The site on this septal ring lytic transglycosylase, an RlpA family protein from Bradyrhizobium, poses a problem of mixed chemistry. Its strands set hydrophobic side chains beside acidic and basic ones, so a binder has to cover nonpolar surface while leaving each charge a partner or access to water. The binder here is a nanobody of 122 residues. None of its variants has been made or assayed, and both structures and outcomes are computed.

Target sequence: MALVLSVFAAPARTEMIYAGVATWYGDESGRYTANGETYDADDLTCAHPTFAFDTLVRVYWRGRSVICRVNDRGPAKSTGVAIDLSRGSARVLGMIDAGRVHVIIEKLGKMLE

Starting binder: AVQLQASGGGFVQPGGSLRLSCAASGFTSNNYILGWFRQAPGKEREFVSYIIWFNQRTYYEDSVKGRFTISRDNSKNTVYLQMNSLRAEDTATYYCAALSLVVTPGEEPDYWGQGTQVTVSS

The two are predicted to dock like this:
């Protein structure tokens, strides 16, 4: 973990990198996200249970990564899912067909003080 | 290679204004976010503002909304941060960063400029 992080950790000095399960939303645009935006399935967005809205998160899977912007809450802890990606984010990452994958999650820059 | 040159920092009194510039070169696509992060002594780095290059959508950290404005000049490949109504809490080293939206094996995911110091003090 730490040795691999030092190879791929950009000098951005991110404060959080961890493993978790990622899923993605269904295809339907038009609902409101928790920050009040209209969900657009083609945007690069994600739901996270605790990160501040507009936080940038890089998600890595199978040698690819995507940045999503947190604009929603959840998934619930009971689901075992750490992050829920928009369809666009999942498409870029290549995980649409897999649906549920183990990823590395990297918070890019701390939003709070 | 991508290169970022940040400038425009300095000393200013509370309530004052500064404009930071970030000149970018070496990009081969539009698939990146260009933005400003800051780090005060003893604190973690935090995002300030960023713009998604291909669609020009902008985002701001809550404490700077209404005071800071990010903009771009596509003809100069440059991003600006206009900082108004500066407060002591805005004192930090400000970094321009280019974050690749999609990274494939062998690519660098992020590029960071050297910091520029902003000091807000009476």
């Amino acid at each position: 973990m730490a040795l691999v992080l030092s190879v791929f950790a950009a000098p951005a000095r991110t404060e959080m990198i961890y493993a978790g399960v990622a899923t993605w939303y269904g295809d339907e645009s038009g609902r409101y996200t928790a920050n009040g935006e209209t969900y657009d399935a083609d945007d690069l967005t994600c739901a996270h249970p605790t990160f501040a809205f507009d936080t940038l998160v890089r998600v890595y899977w199978r040698g690819r990564s995507v940045i999503c912007r947190v604009n929603d809450r959840g998934p619930a802890k009971s689901t075992g899912v750490a992050i829920d990606l928009s369809r666009g984010s999942a498409r870029v990452l290549g995980m649409i067909d897999a649906g549920r994958v183990h990823v590395i999650i990297e918070k890019l820059g701390k939003m709070l003080e | 290679a991508v290169q970022l040159q940040a400038s425009g920092g300095g000393f200013v009194q509370p309530g004052g204004s500064l404009r930071l510039s970030c000149a970018a070169s070496g990009f081969t696509s539009n698939n990146y976010i260009l933005g400003w992060f800051r780090q005060a002594p003893g604190k973690e780095r935090e995002f300030v503002s960023y713009i998604i290059w291909f669609n020009q959508r902008t985002y701001y950290e809550d404490s700077v909304k209404g005071r800071f404005t990010i903009s771009r000049d596509n003809s100069k490949n440059t991003v600006y941060l206009q900082m108004n109504s500066l407060r002591a809490e805005d004192t930090a080293t400000y970094y321009c960063a280019a974050l690749s939206l999609v990274v494939t094996p062998g690519e660098e995911p992020d590029y960071w400029g050297q910091g520029t110091q902003v000091t807000v003090s009476s």

Numbering is sequential along each chain and follows no antibody scheme. Every replacement is in the binder, and each trial is built on and compared with the baseline, the best design so far.

## Trial 1: positions 33 and 100

The variant with Ile33 to Ser and Ser100 to Asp is predicted to bind far less tightly than the baseline. In CDR1, Ile33 rests against target Leu56 and Ile67, while in CDR3 the backbone of Ser100 hydrogen-bonds to target Arg58. The variant has no reliable placement. A small polar serine plausibly leaves the hydrophobic pair uncovered, though the aspartate may share the blame.

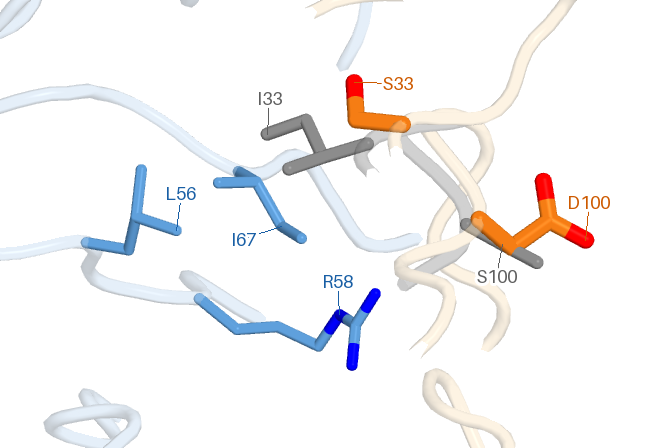
Ile33 to Ser and Ser100 to Asp are overlaid on the baseline pose, with old side chains gray, new ones orange, and target Leu56, Arg58 and Ile67 blue. Only one of the repeated predictions is pictured each time, with dashes for its possible hydrogen bonds; the description keeps to bonds found in a majority of the models.

## Trial 2: positions 33 and 101

Swapped into the baseline, Ile33 to Leu and Leu101 to Asp severely impair modelled binding. Leu101 pairs its backbone with that of target Ile67, and the variant finds no convincing fit. Aspartate could in principle keep that bond, but it would bring a charge to nonpolar surface just as leucine reshapes the contact at position 33.

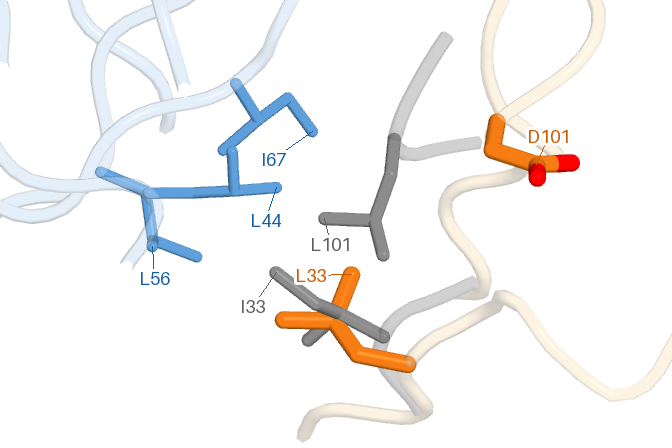
Leu101 to Asp and Ile33 to Leu are overlaid on the baseline pose beside target Leu44, Leu56 and Ile67.

## Trial 3: positions 34, 104 and 105

The variant with Leu34 to Met, Thr104 to Pro and Pro105 to Ser is expected to lose much of its affinity. Leu34 has no stable target contact, Thr104 only grazes target Gly63 and Arg64, and Pro105 lies against that glycine. The new contacts are uncertain, but moving a proline one place may bend CDR3 differently.

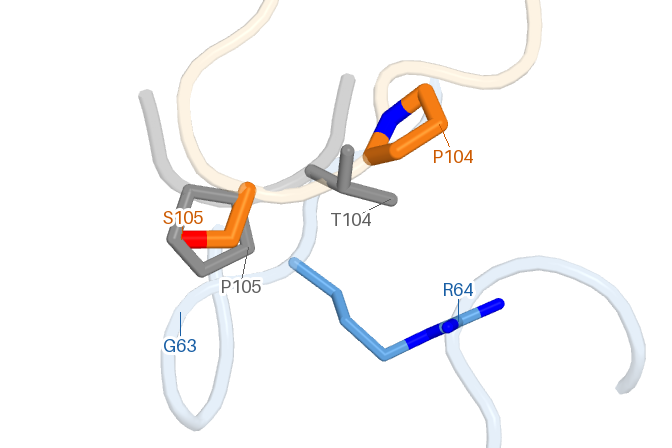
Pro105 to Ser and Thr104 to Pro appear with target Gly63 and Arg64.

## Trial 4: positions 33, 101 and 102

With Ile33 to Lys, Leu101 to Val and Val102 to Met, binding is predicted to be far poorer. No dependable complex emerges. Lysine would put a charge against target Leu56 and Ile67, valine would branch beside a paired backbone, and methionine would lengthen the side chain that meets target Val92. Any of these could contribute.

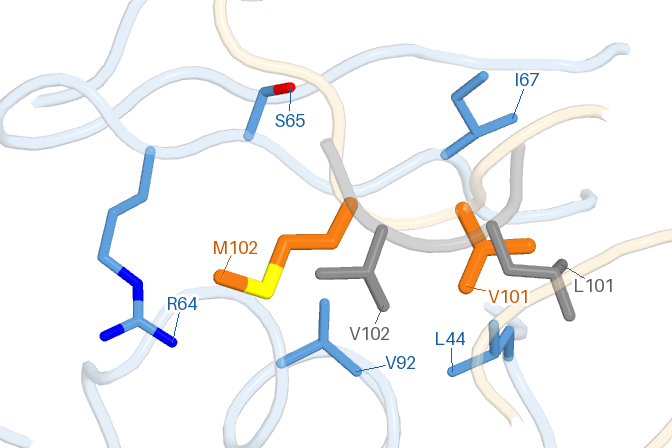
Leu101 to Val and Val102 to Met are shown near target Leu44, Ile67 and Val92.

## Trial 5: positions 102 and 105

Val102 to Thr and Pro105 to Ser render the binder much weaker in the prediction. The original residues make nonpolar contacts with target Val92 and Gly63, respectively, and the variant cannot be placed with confidence. Threonine is about the size of valine, so added polarity or the loss of proline's rigidity seems a likelier cause than crowding.

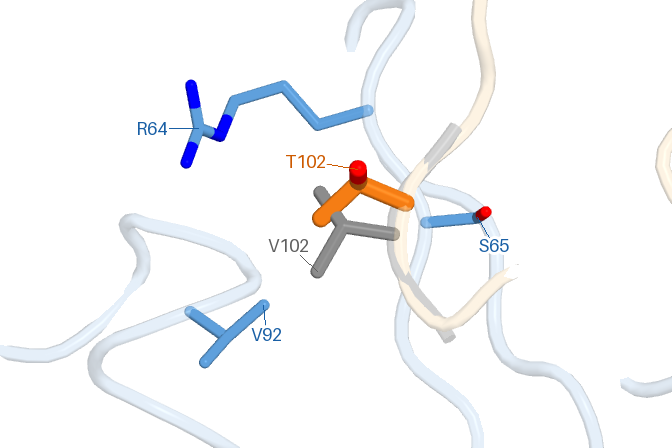
Val102 to Thr is shown with target Arg64, Ser65 and Val92.

## Trial 6: position 100

For Ser100 to Arg, the takeaway is that predicted binding improves. The backbone hydrogen bond to target Arg58 is present before and after, as is possible for a bond that uses no binder side-chain atoms. The contacts therefore do not explain the gain. Arg100 is carried forward in the new baseline.

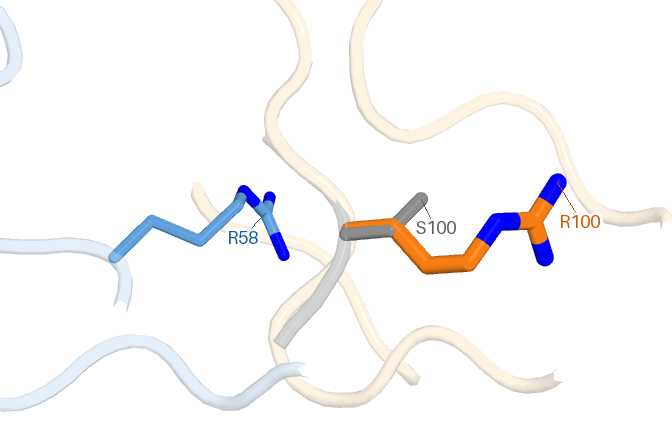
Ser100 to Arg appears beside target Arg58.

## Trial 7: positions 59 and 99

The variant with Tyr59 to Arg and Leu99 to Glu is computed to bind far less tightly than the baseline. In CDR2, Tyr59 lies against target Arg69 and hydrogen-bonds to it, while Leu99 brushes target Leu56, Arg58, Ile67 and Leu108. The new arrangement is unresolved, but one arginine may repel the other, and glutamate would face largely nonpolar neighbours.

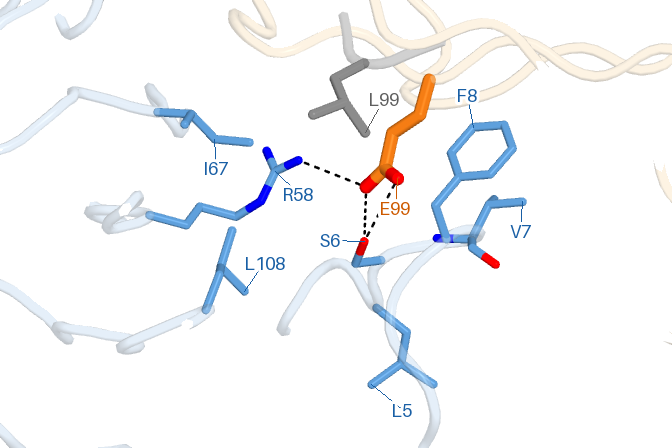
Leu99 to Glu is shown among target residues including Arg58, Ile67 and Leu108.

## Trial 8: positions 59 and 101

Introducing Tyr59 to His and Leu101 to Ile impairs predicted binding. Histidine keeps both the packing and the hydrogen bond with target Arg69, and isoleucine keeps the backbone bond to target Ile67. Elsewhere, however, Ile33 loses target Leu56, Tyr50 loses its bond to the backbone of target Asp54, and binder Asp62 approaches that same acidic residue. Conservative replacements can apparently disturb contacts beyond their own.

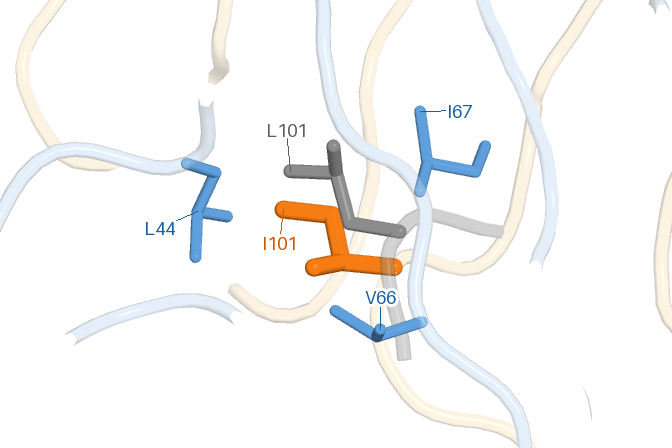
Leu101 to Ile appears with target Leu44, Val66 and Ile67.

## Trial 9: positions 50, 99 and 105

The variant with Tyr50 to Leu, Leu99 to Gln and Pro105 to Glu is expected to suffer a large loss of affinity. Tyr50 hydrogen-bonds to the backbone of target Asp54 and leans on target Leu56, and a leucine side chain cannot supply that bond. The other replacements make CDR3 more polar. With no trustworthy structure, the causes remain entangled.

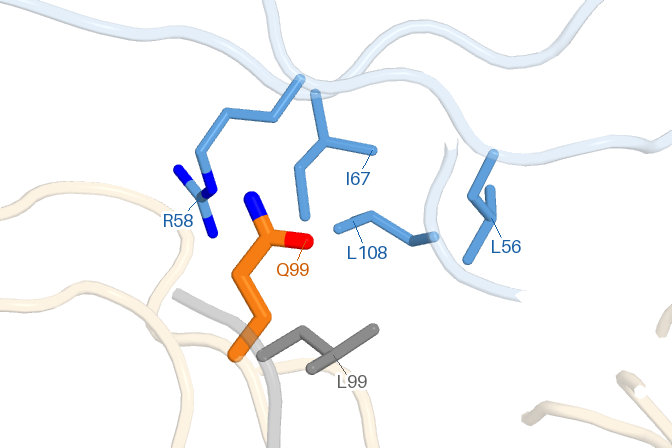
Leu99 to Gln is overlaid on the baseline pose near target Leu56, Arg58, Ile67 and Leu108.

## Trial 10: positions 33, 59 and 103

If Ile33 to Trp, Tyr59 to Asp and Val103 to Thr are made, modelled binding is far poorer. No clear binding mode remains. Tryptophan may crowd target Leu56 and Ile67, while aspartate complements the charge of target Arg69 but offers it no ring. Threonine adds polarity where the binder backbone pairs with target Ser65.

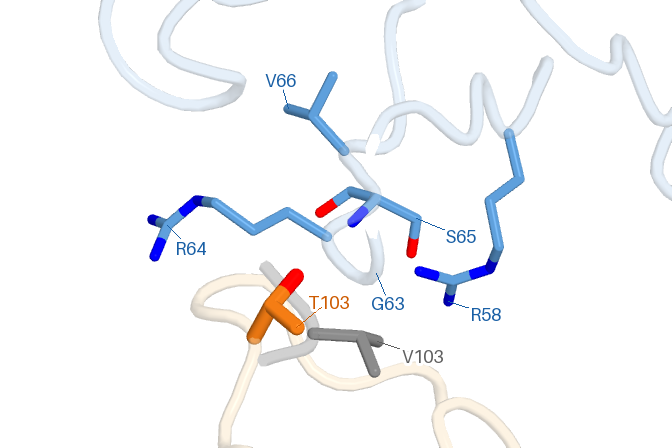
Val103 to Thr is overlaid on the baseline pose near target Arg58, Ser65 and Val66.

## Trial 11: position 50

Tyr50 to Asn is predicted to make the binder much weaker than the baseline. This replacement alone is enough to leave the complex poorly defined. Asparagine can form hydrogen bonds, but it is probably too short to reach the backbone of target Asp54 and too polar to cover target Leu56.

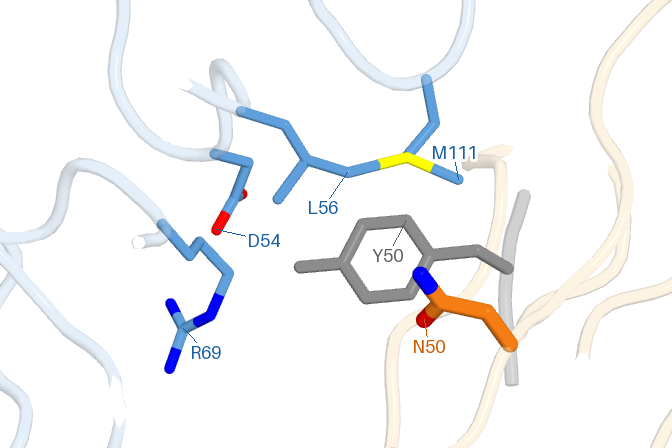
Tyr50 to Asn appears with target Asp54, Leu56, Arg69 and Met111.

## Trial 12: positions 59 and 100

With Tyr59 to Phe and Arg100 to Phe, computed binding improves. Phe59 gives up the hydrogen bond to target Arg69 but sits against both that residue and target Asp54, and Phe100 retains the backbone bond to target Arg58. The gain comes although binder Glu44 loses its packing and salt bridge with target Lys110, and binder Asp110 nears the like charge of target Glu106. Neither replacement can be credited alone, and both enter the baseline.

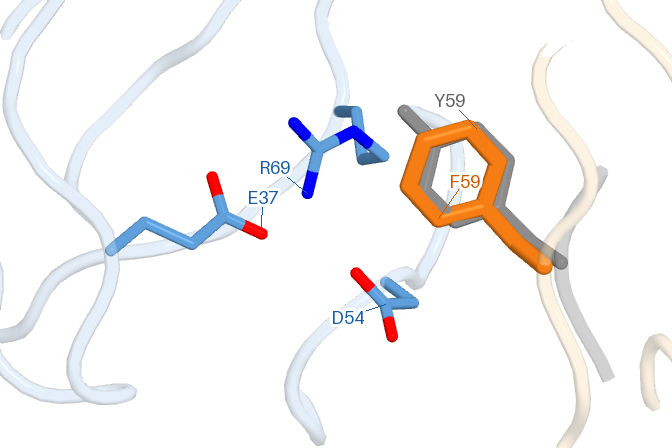
Tyr59 to Phe is shown with target Glu37, Asp54 and Arg69.

## Trial 13: positions 50 and 59

The variant with Tyr50 to Leu and Phe59 to Met is modelled as binding far less tightly than the baseline. The original rings together cover target Asp54, Leu56 and Arg69, whereas the variant has no credible fit. Both new side chains are hydrophobic, which suggests that this patch also needs ring shape or the tyrosine hydroxyl.

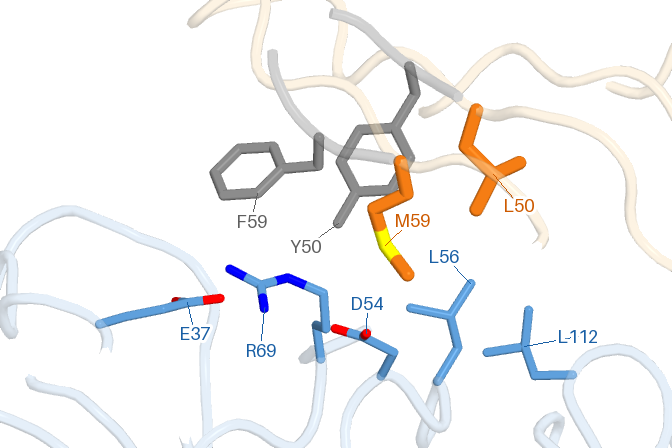
Phe59 to Met and Tyr50 to Leu appear near target Asp54, Leu56 and Arg69.

## Trial 14: positions 100, 101 and 103

Placed in the baseline, Phe100 to Ala, Leu101 to Trp and Val103 to Lys sharply reduce predicted binding. This stretch makes backbone bonds to target Arg58, Ile67 and Ser65, and the Leu101 side chain nestles against target Leu44 and Ile67. The variant's contacts are unknown, but tryptophan may be too bulky, and lysine adds positive charge near target arginines.

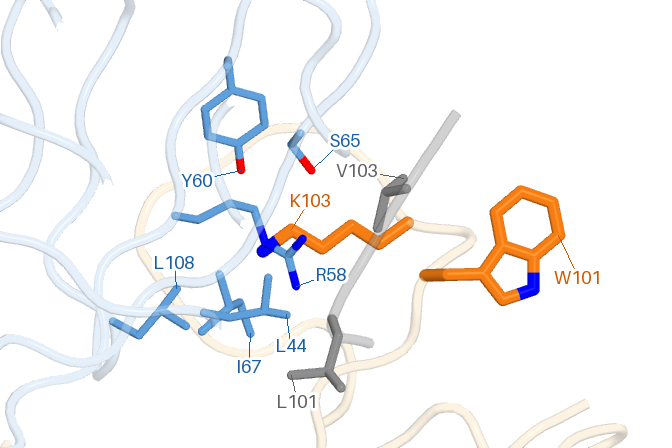
Leu101 to Trp and Val103 to Lys are overlaid on the baseline pose near target Leu44, Arg58, Ser65 and Ile67.

## Trial 15: position 50

The Tyr50 to Pro variant is expected to lose a great deal of affinity. Proline makes no lasting target contact, and the binder shifts: Ile33, Phe37 and Phe59 leave target Leu56, Gly109 and Asp54, respectively. Framework residues Arg45, Glu46 and Phe47 pick up target Leu108, Leu112 and Lys110 without making up the loss. Tyr50 seems to help set the binder's orientation, though proline may also distort its strand.

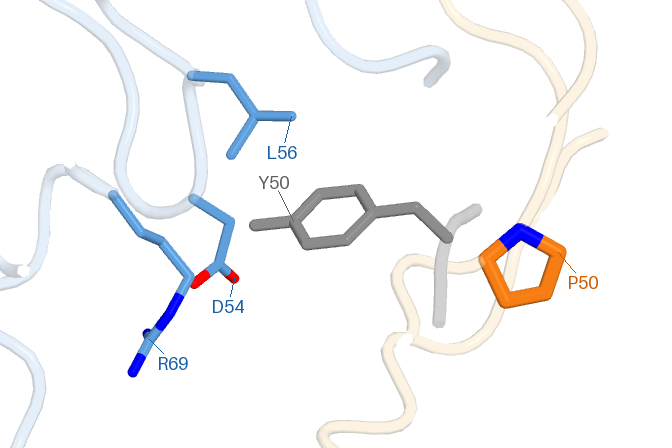
Tyr50 to Pro is shown with target Asp54, Leu56 and Arg69.

## Trial 16: positions 102, 103 and 104

Given Val102 to His, Val103 to Tyr and Thr104 to Asp, binding is predicted to be much poorer. Val102 touches target Val92 and Val103 pairs with the backbone of target Ser65, but the variant settles into no definite position. Larger rings may keep the backbones apart, and the aspartate's role cannot be separated from theirs.

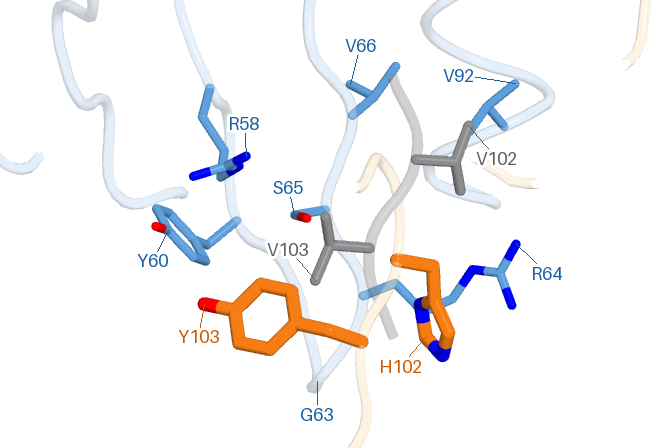
Val102 to His and Val103 to Tyr appear near target Arg64, Ser65 and Val92.

## Trial 17: positions 50, 57 and 100

Tyr50 to Ser, Arg57 to Tyr and Phe100 to Asn leave the modelled binder far weaker than the baseline. Its placement is uncertain. Tyrosine cannot reproduce the salt bridge from Arg57 to target Asp43, and serine probably falls short of target Asp54 and Leu56, in line with the other replacements of Tyr50.

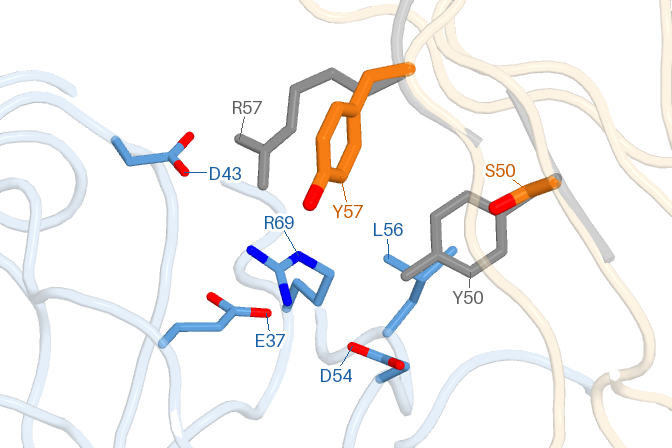
Arg57 to Tyr and Tyr50 to Ser are overlaid on the baseline pose near target Asp43, Asp54 and Leu56.

## Trial 18: positions 59 and 101

For Phe59 to Thr and Leu101 to Val, the result is that predicted binding deteriorates sharply. Thr59 still touches target Asp54 but loses target Arg69, which binder Arg57 now lies against. Val101 keeps its backbone bond but loses the packing against target Leu44 and Ile67. Both side chains are shorter, so the cost plausibly comes from reduced reach.

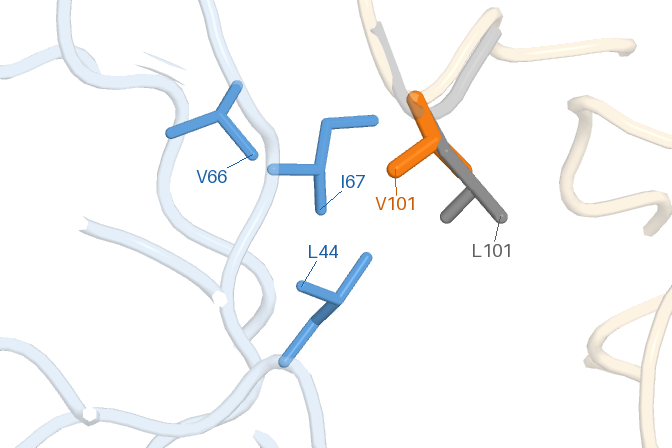
Leu101 to Val is shown with target Leu44, Val66 and Ile67.

## Trial 19: positions 54, 59 and 100

The variant with Phe54 to Ser, Phe59 to Tyr and Phe100 to Arg is predicted to gain affinity, and it becomes the baseline. Tyr59 regains the hydrogen bond to target Arg69 while keeping the ring contacts, and Arg100 keeps the backbone bond to target Arg58. Binder Glu46 gains a salt bridge to target Lys107, and binder Pro109 loses its packing against target Arg58.

This design differs from that of trial 6 only by Phe54 to Ser, so the successive rankings point to a benefit from serine. Binder position 54 has no stable target contact in either form, which leaves the reason open.

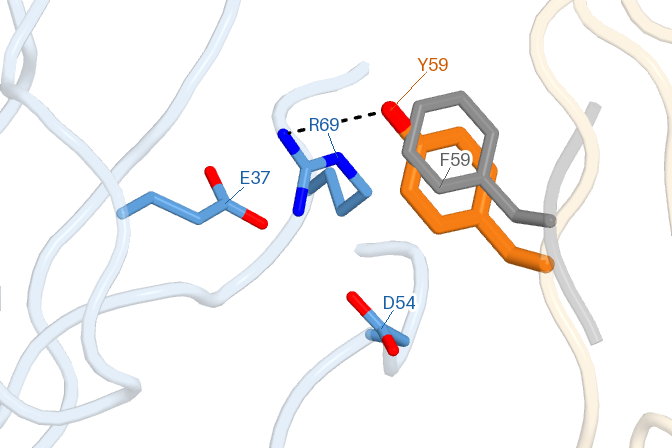
Phe59 to Tyr appears with target Glu37, Asp54 and Arg69.

## What the target asks of a binder

The best design is that of trial 19. It carries Phe54 to Ser and Ser100 to Arg, ranks far above the start in predicted binding, and has a confidently modelled interface.

Final binder: AVQLQASGGGFVQPGGSLRLSCAASGFTSNNYILGWFRQAPGKEREFVSYIIWSNQRTYYEDSVKGRFTISRDNSKNTVYLQMNSLRAEDTATYYCAALRLVVTPGEEPDYWGQGTQVTVSS

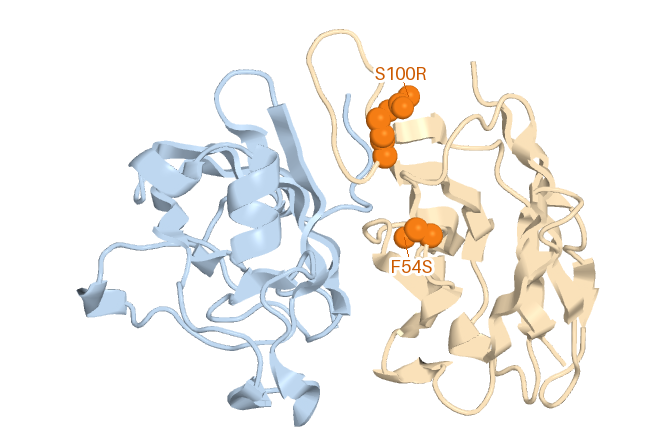
The final complex has the target in pale blue and the binder in pale orange, with side chains that differ from the start as orange spheres.

The predictions favor tyrosine at binder position 50, where it covers target Leu56 and bonds to the backbone of target Asp54. This is the clearest preference, because single replacements support it. Grouped replacements suggest tyrosine or phenylalanine at position 59 against target Arg69, and isoleucine at position 33 over target Leu56 and Ile67.

In CDR3, the favored designs keep Leu101 and Val103 paired with the target backbone at Ile67 and Ser65, Val102 against target Val92, and Pro105 against target Gly63. Position 100 bonds through its backbone and accommodates arginine or phenylalanine. Salt bridges from binder Arg57, Asp110 and Glu46 to target Asp43, Arg58 and Lys107 accompany these contacts, and serine is favored at binder position 54.

The predictions argue against replacing Tyr50 and, less specifically, against removing the ring at position 59, moving the proline from 105, or adding charge or bulk at positions 33 and 101 to 103. Even conservative replacements of Leu101 occur only in variants predicted to bind less well, so side-chain shape appears to matter alongside hydrophobicity.